# Nanobody interface with a DUF86 domain-containing protein

Target, a DUF86 domain-containing protein from Rhizobiaceae: MNSDRIRYLLDRIERAASEAKTMIETVDKAAFLDDIVVQRAVGMSLLMASEAAAQLIKLSPEFVAEHPDIPWNAIRGMRNRIAHEYFDINLERVWDTVKTDVPDLLSRLYLLRNWRAQGE

Starting nanobody, numbered sequentially along the chain: QVQLVESGGGVVQTGDSLMLSCTVSGHTFSKSALGWFRQTPRKQREFVAAISPDGSSTIYGNSVKGRFTVSRDNAKNMVYLRMNSLKPEDTAVYFCAVLGLLGGSWDNPDDYFYWGQGTQVTVSS

Backbone model:
Amino acid sequence: MNSDRIRYLLDRIERAASEAKTMIETVDKAAFLDDIVVQRAVGMSLLMASEAAAQLIKLSPEFVAEHPDIPWNAIRGMRNRIAHEYFDINLERVWDTVKTDVPDLLSRLYLLRNWRAQGE
Amino acid sequence: QVQLVESGGGVVQTGDSLMLSCTVSGHTFSKSALGWFRQTPRKQREFVAAISPDGSSTIYGNSVKGRFTVSRDNAKNMVYLRMNSLKPEDTAVYFCAVLGLLGGSWDNPDDYFYWGQGTQVTVSS
């Protein structure tokens, strides 16, 4: 019942996070820090991932509790940072988030989907 | 992939000192704040200490202030918690954690992206 909606929200998190990663693959840090268009595109993608995570937490606290290796609350917390603090946000931290944390998150999401496909 | 491994836990007596270590693998270590948390059964994780990315700022939970010291060695990707004047109330599983994503409050466990498996500290009366 909720499994289709959970899968949909997981796909949304993964797609948005993957888009953020892709947006900066072709630029270096200096270019990112000087390009407001890329900065805002990345910010929107992170916001979309965080919003999908917030919806998943609300939809199924049980699923979230079963998968503590995904940092659900930390992903949701990005929403508040972006929505309320973006003009004061440290752009170097945004860069580091997309270069390091987002790839790690994507690999965790991949393992979660792989585990379910094999064990479900 | 970022991994945190705590070590240095054990059984000690009231009044003893103990130093916990956390090895953090991953290339963002020096750019992230780190925290120590502890947990007893049936309780939420309690904030113990946190340290800024460059080590210049620290904050402590009220129950450990003045007794515990957090430090870091960015060249070795290590964070430490020196615990002095240990009390039975300090008995818990201790976790190190790293802020990630867009950061957050250093004392809020919900804002930490990376967590270790924990190390047990037991303080006998």

All structures and binding effects here were computed, and confirming them would take experiments.

## CDR3 and CDR1 along the target's helices

G104->I in the binder's CDR3 greatly weakened predicted binding. The glycine had only grazed target R81, and the mutant could not be placed reliably on the target. A branched side chain may have restricted the loop in this parent, but no new contacts were available to show it. The starting design remained the parent.

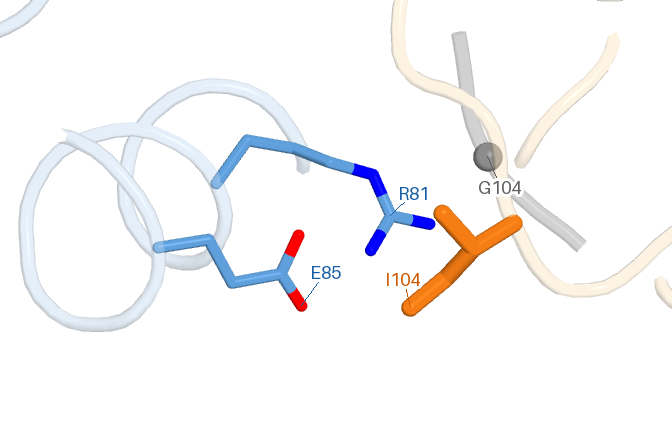
G104->I overlaid on the parent's pose, with the old side chain gray, the new one orange, and target R81 and E85 blue. Each close-up shows one of several predicted models, with close polar atoms joined by dashes; the discussion ignores those that don't recur across predictions.

With H27->V, G104->I and F113->W, the binder was predicted to hold the target far more loosely. Binder H27 had hydrogen-bonded to target T100, while F113 lay against target P71, A74, D101, D104, L105 and R108. No dependable pose emerged. Since G104->I had done the same alone, this mutant said little about the other mutations.

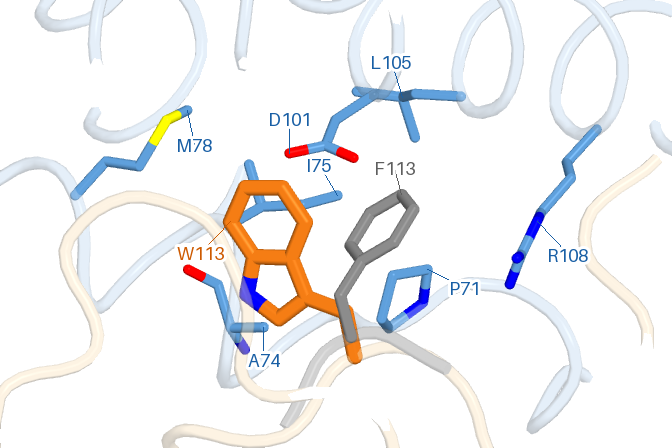
F113->W overlaid on the parent's pose, near target P71, A74, L105 and R108.

Once T28->M, D111->G and Y114->R were in the sequence, computed affinity was much lower. In the parent, T28 rested on target T100, D111 formed a salt bridge with target R81, and Y114 hydrogen-bonded to target D101. The mutant's placement was uncertain, and the three effects could not be separated.

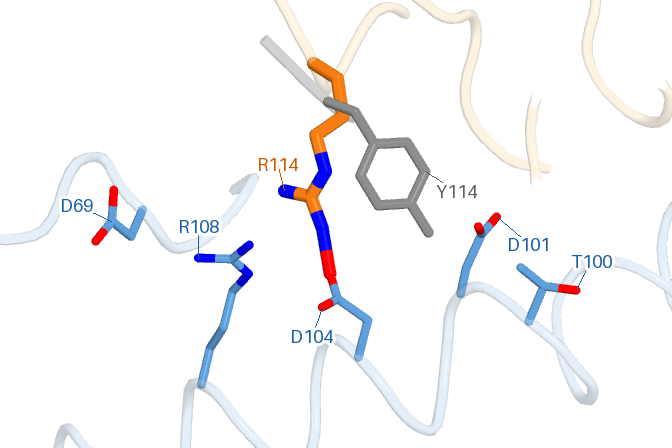
Y114->R beside target T100, D101, D104 and R108.

Y114->K alone appeared to diminish predicted affinity sharply. The tyrosine had packed against target D101 and D104 as well as hydrogen-bonding to the former. Lysine might seem a natural partner for these aspartates, yet it gave no trustworthy pose, suggesting that positive charge could not replace a ring bearing a hydrogen-bond donor.

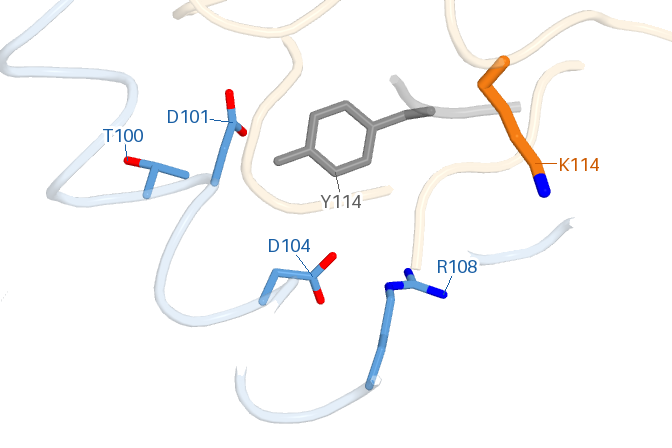
Y114->K beside target T100, D101, D104 and R108.

G100->S in CDR3 severely weakened modelled binding. The glycine had made only marginal contact with target D101, and the mutant had no well-defined position on the target. So faint a contact did not explain the loss, which may have come from altered loop shape.

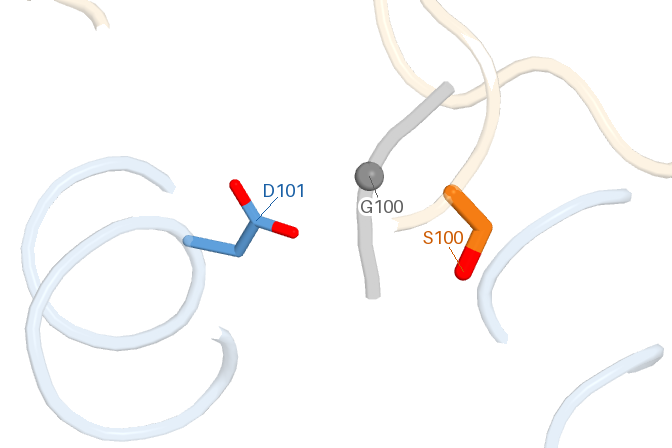
Binder G100->S next to target D101.

The mutant carrying G104->W, D111->V and F113->N was expected to bind much more loosely. It put a bulky ring where glycine had brushed target R81, removed the acid paired with that arginine, and replaced the phenyl ring lying on target P71 and L105 with a small amide. Without a reliable pose, no single cause could be identified.

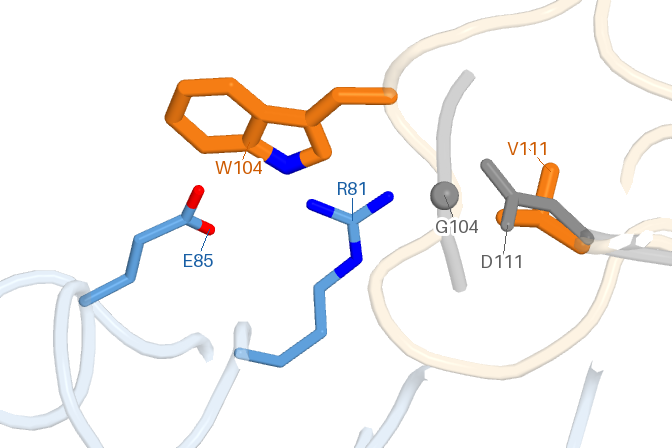
G104->W and D111->V overlaid on the parent's pose, near target R81 and E85.

## Around target R81 and D101

With only D111->G in place, predicted affinity was about unchanged, and the parent was retained. This CDR3 position lost its salt bridge to target R81 and made no stable contact instead. Contacts from binder V2, T28 and L102 to target D104, T100 and L46, respectively, also disappeared. The salt bridge apparently contributed little net benefit.

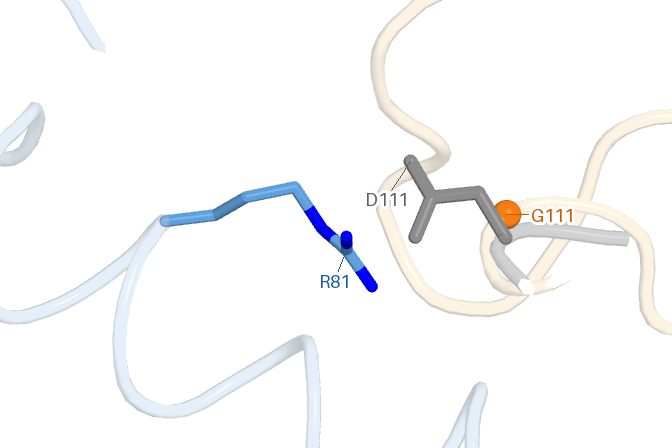
D111->G beside target R81.

G103->Y seemed to cut computed affinity drastically. The backbone of this CDR3 glycine had hydrogen-bonded to target R81, whereas the mutant could not be positioned with confidence. The large, rigid aromatic ring may have fitted poorly in the loop as it then stood.

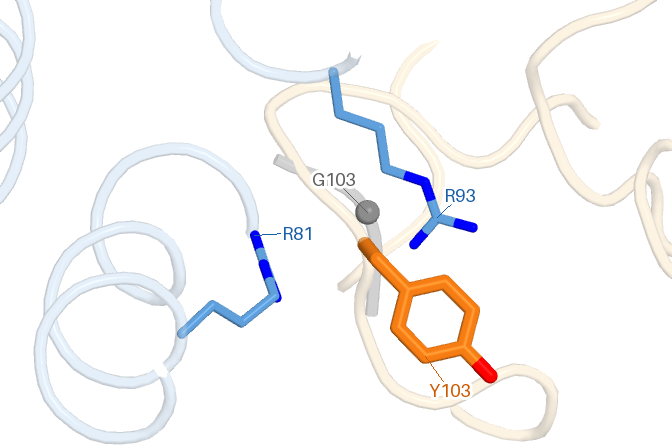
G103->Y with target R81 and R93.

G100->K and L101->Q together greatly weakened predicted binding. Binder G100 had skimmed target D101, while L101 packed against target A74, I75 and M78 and hydrogen-bonded to D101 through its backbone. No convincing pose remained. A long charged side chain and a polar amide plausibly suited this partly nonpolar site badly, though either could have been responsible.

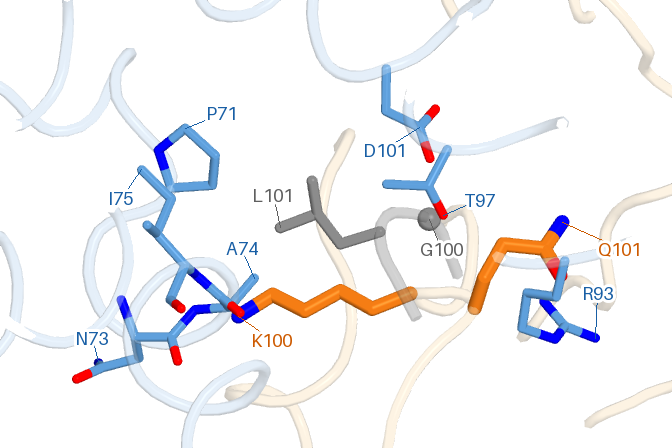
L101->Q and G100->K overlaid on the parent's pose, near target A74, I75, T97 and D101.

With D111->S, the binder was predicted to hold the target more tightly. Serine only brushed target R81, the aspartate's former salt-bridge partner. Elsewhere, target R93 gained packing from binder L102 and a hydrogen bond from the G103 backbone. Binder V2 and D110 lost backbone hydrogen bonds to target D104 and A74, and L102 left target L46. Because glycine had removed the same charge without benefit, serine probably helped by influencing how CDR3 sat. This mutant became the parent.

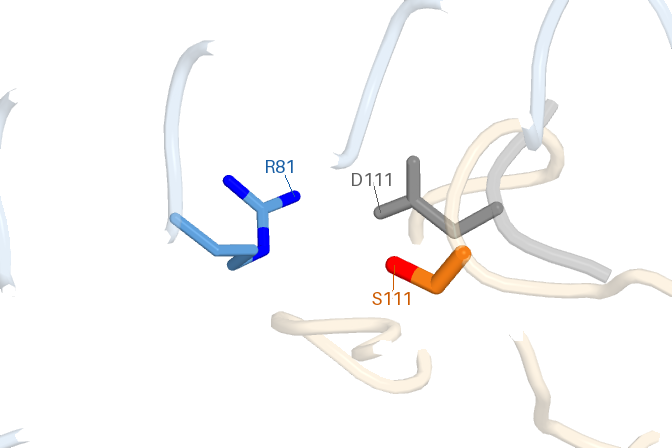
D111->S beside target R81.

## The acidic patch at target D96, D101 and D104

Once T28->S, D54->S and G100->A were added, expected affinity was far lower. Binder position 28 in CDR1 lost its packing on target T100, and position 54 in CDR2 had no lasting contact before or after. The new A100 only grazed target R93 and D101. Binder G103 also lost its hydrogen bond to target R93, and F113 came away from target D104. The cost could not be assigned to one mutation.

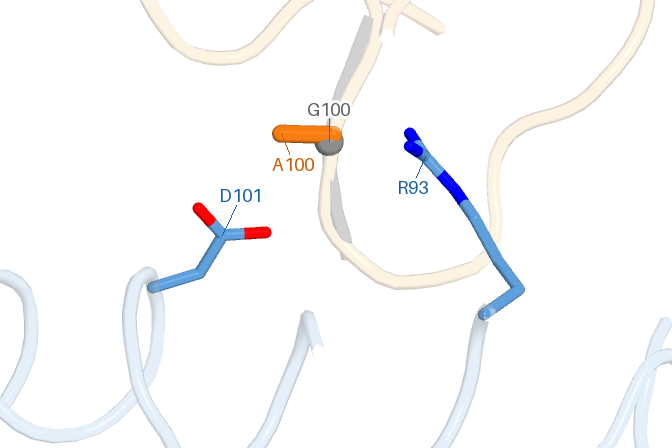
Binder G100->A near target R93 and D101.

L101->A appeared to diminish modelled affinity. Alanine kept the backbone hydrogen bond to target D101 but lay against target D96 and T97, rather than the A74, I75 and M78 patch that leucine had covered. The binder's N-terminus gained contacts with target D104 and R108, while G103 lost its bond to target R93. Reduced nonpolar packing was a likely cost.

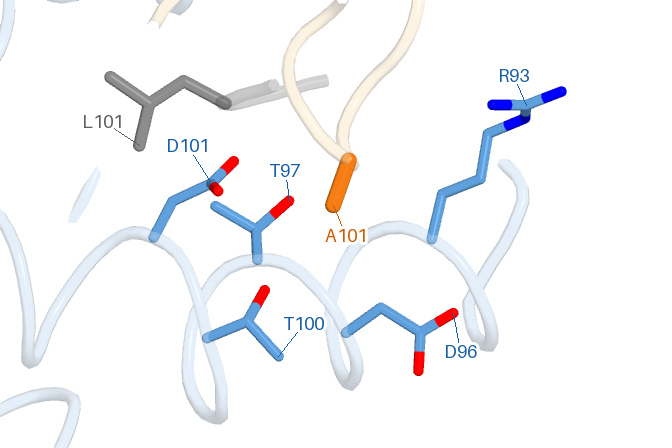
Binder L101->A near target D96, T97 and D101, with the parent overlaid on the new pose.

S32->R in CDR1 strengthened predicted binding. Serine had made no persistent contact, whereas arginine formed salt bridges with target D96 and D101. Its length and positive charge presumably let it engage an acidic patch beyond serine's reach. The mutation joined D111->S in the parent.

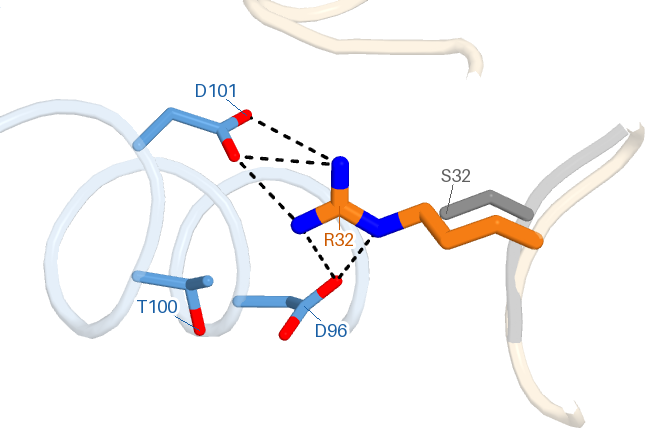
S32->R with target D96, T100 and D101.

For G100->N with L101->N, the prediction was much looser binding. The parent's G100 lightly touched target D101, and its L101 covered target A74, I75 and M78, with backbone hydrogen bonds to target R81 and D101. The mutant had no credible pose. As with the earlier lysine and glutamine pair, polar side chains seemed ill suited to this stretch.

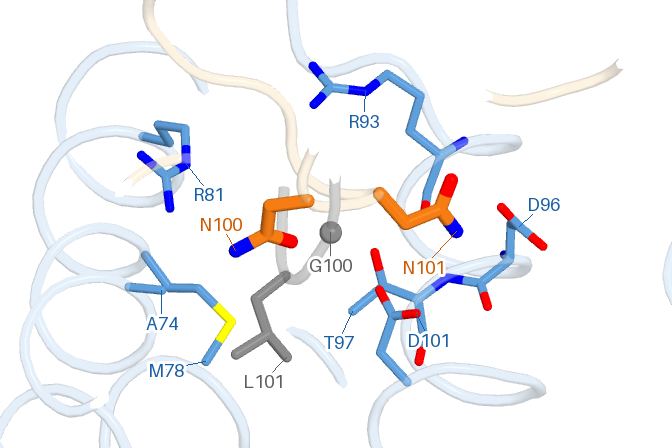
L101->N and G100->N overlaid on the parent's pose, near target A74, M78, R81 and D101.

With G100->A, L101->A and F113->W in the sequence, computed affinity was higher, and all three were carried forward. Binder A100 still only skimmed target D101, and A101 again settled on target D96 and T97. W113 packed against target P71, A74, I75 and D101 and hydrogen-bonded to target D104. Binder R32 exchanged its salt bridge with target D96 for a hydrogen bond to target T100.

The larger indole may have covered nonpolar surface that leucine vacated, which would explain why L101->A was unfavorable alone but acceptable here. However, the parent had also gained R32 since then, and no one mutation could be credited.

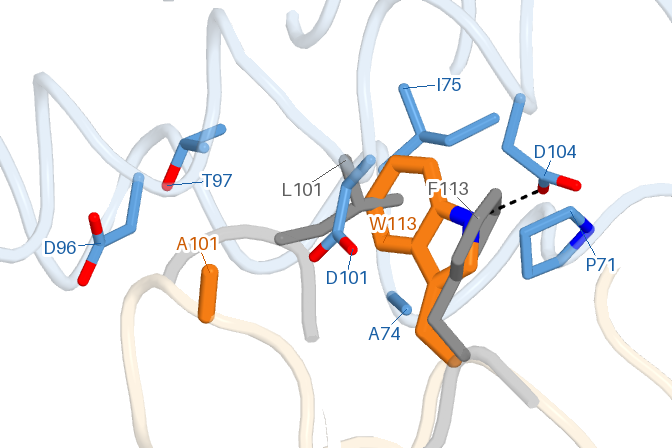
F113->W and L101->A among target P71, A74, I75, D96, T97 and D104.

Y114->H seemed to reduce predicted affinity. Histidine preserved the hydrogen bond to target D101 and the packing on target D104, but no longer packed against D101. The smaller ring probably covered less of the helix, suggesting that tyrosine's size mattered alongside its hydroxyl.

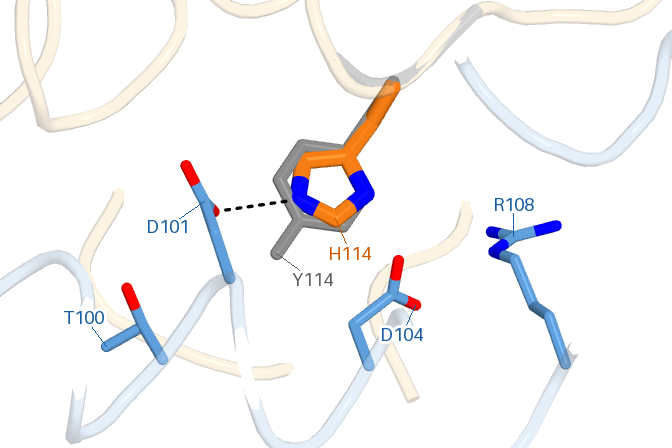
Y114->H beside target T100, D101, D104 and R108.

## CDR3 against target M78 and R81

L102->V and Y112->W in the binder weakened modelled binding substantially. Leucine had reached target M78, R81, I82, R93 and V94. The shorter valine reached only M78 and R81, although its backbone still hydrogen-bonded to target T97. Binder position 112 merely brushed target A74 with either ring. Lost packing at 102 was the more visible explanation, but neither mutation was tested alone.

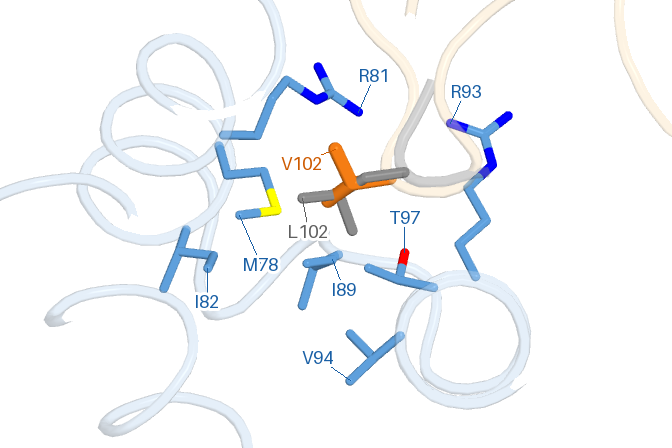
L102->V among target M78, R81, I82, R93 and V94.

The mutant with G103->L and G104->I was predicted to bind more tightly and became the parent. Binder G103 had offered a backbone hydrogen bond to target R81; L103 instead bonded to target R93 and packed against target A74, G77 and M78. I104 lay against target R81, which glycine had scarcely touched. Binder R32 regained its salt bridge to target D96, D110 recovered its backbone bond with target A74, and W113 reached target M78. Binder L102 gave up packing on target R81 and its bond to target T97.

The added aliphatic side chains probably buried more nonpolar surface. Since G104->I had been very unfavorable in the starting design, its fit here presumably depended on L103, the intervening mutations, or both.

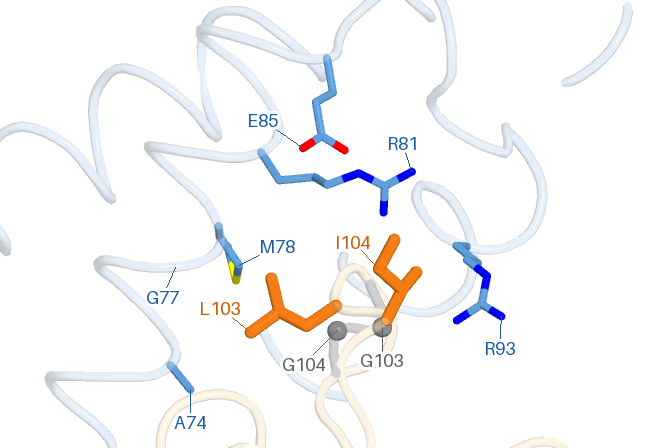
G103->L and G104->I with target A74, G77, M78, R81 and R93.

## The whole interface

The best design combined S32->R, G100->A, L101->A, G103->L, G104->I, D111->S and F113->W. Its interface was modelled with confidence, and its predicted binding was far stronger than the starting nanobody's.

Final sequence: QVQLVESGGGVVQTGDSLMLSCTVSGHTFSKRALGWFRQTPRKQREFVAAISPDGSSTIYGNSVKGRFTVSRDNAKNMVYLRMNSLKPEDTAVYFCAVLAALLISWDNPDSYWYWGQGTQVTVSS

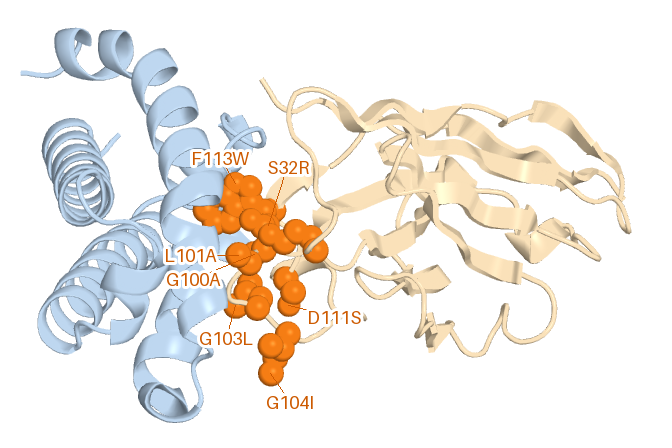
The final complex, with the target pale blue, the binder pale orange, and side chains that differ from the start as orange spheres.

The predictions favored a binder that covered the target's nonpolar helical surface while meeting its aspartates with charge and hydrogen bonds. Leucines at binder 102 and 103 packed around target M78, I104 lay on target R81, and a large aromatic at 113 covered target P71, I75 and L105. At the acidic patch, they favored arginine at binder 32 for target D96 and D101, tyrosine at 114 for target D101 and D104, and a backbone hydrogen bond from binder 101 to target D101. Serine was preferred at 111 despite the lost salt bridge.

They disfavored lysine or histidine at binder 114, tyrosine at 103 and serine at 100. Combinations that put polar side chains at 100 and 101, or included valine at 102, also fared badly. Alanines at 100 and 101 and isoleucine at 104 were favored only in particular combinations, so the predictions supported keeping them with their accompanying mutations.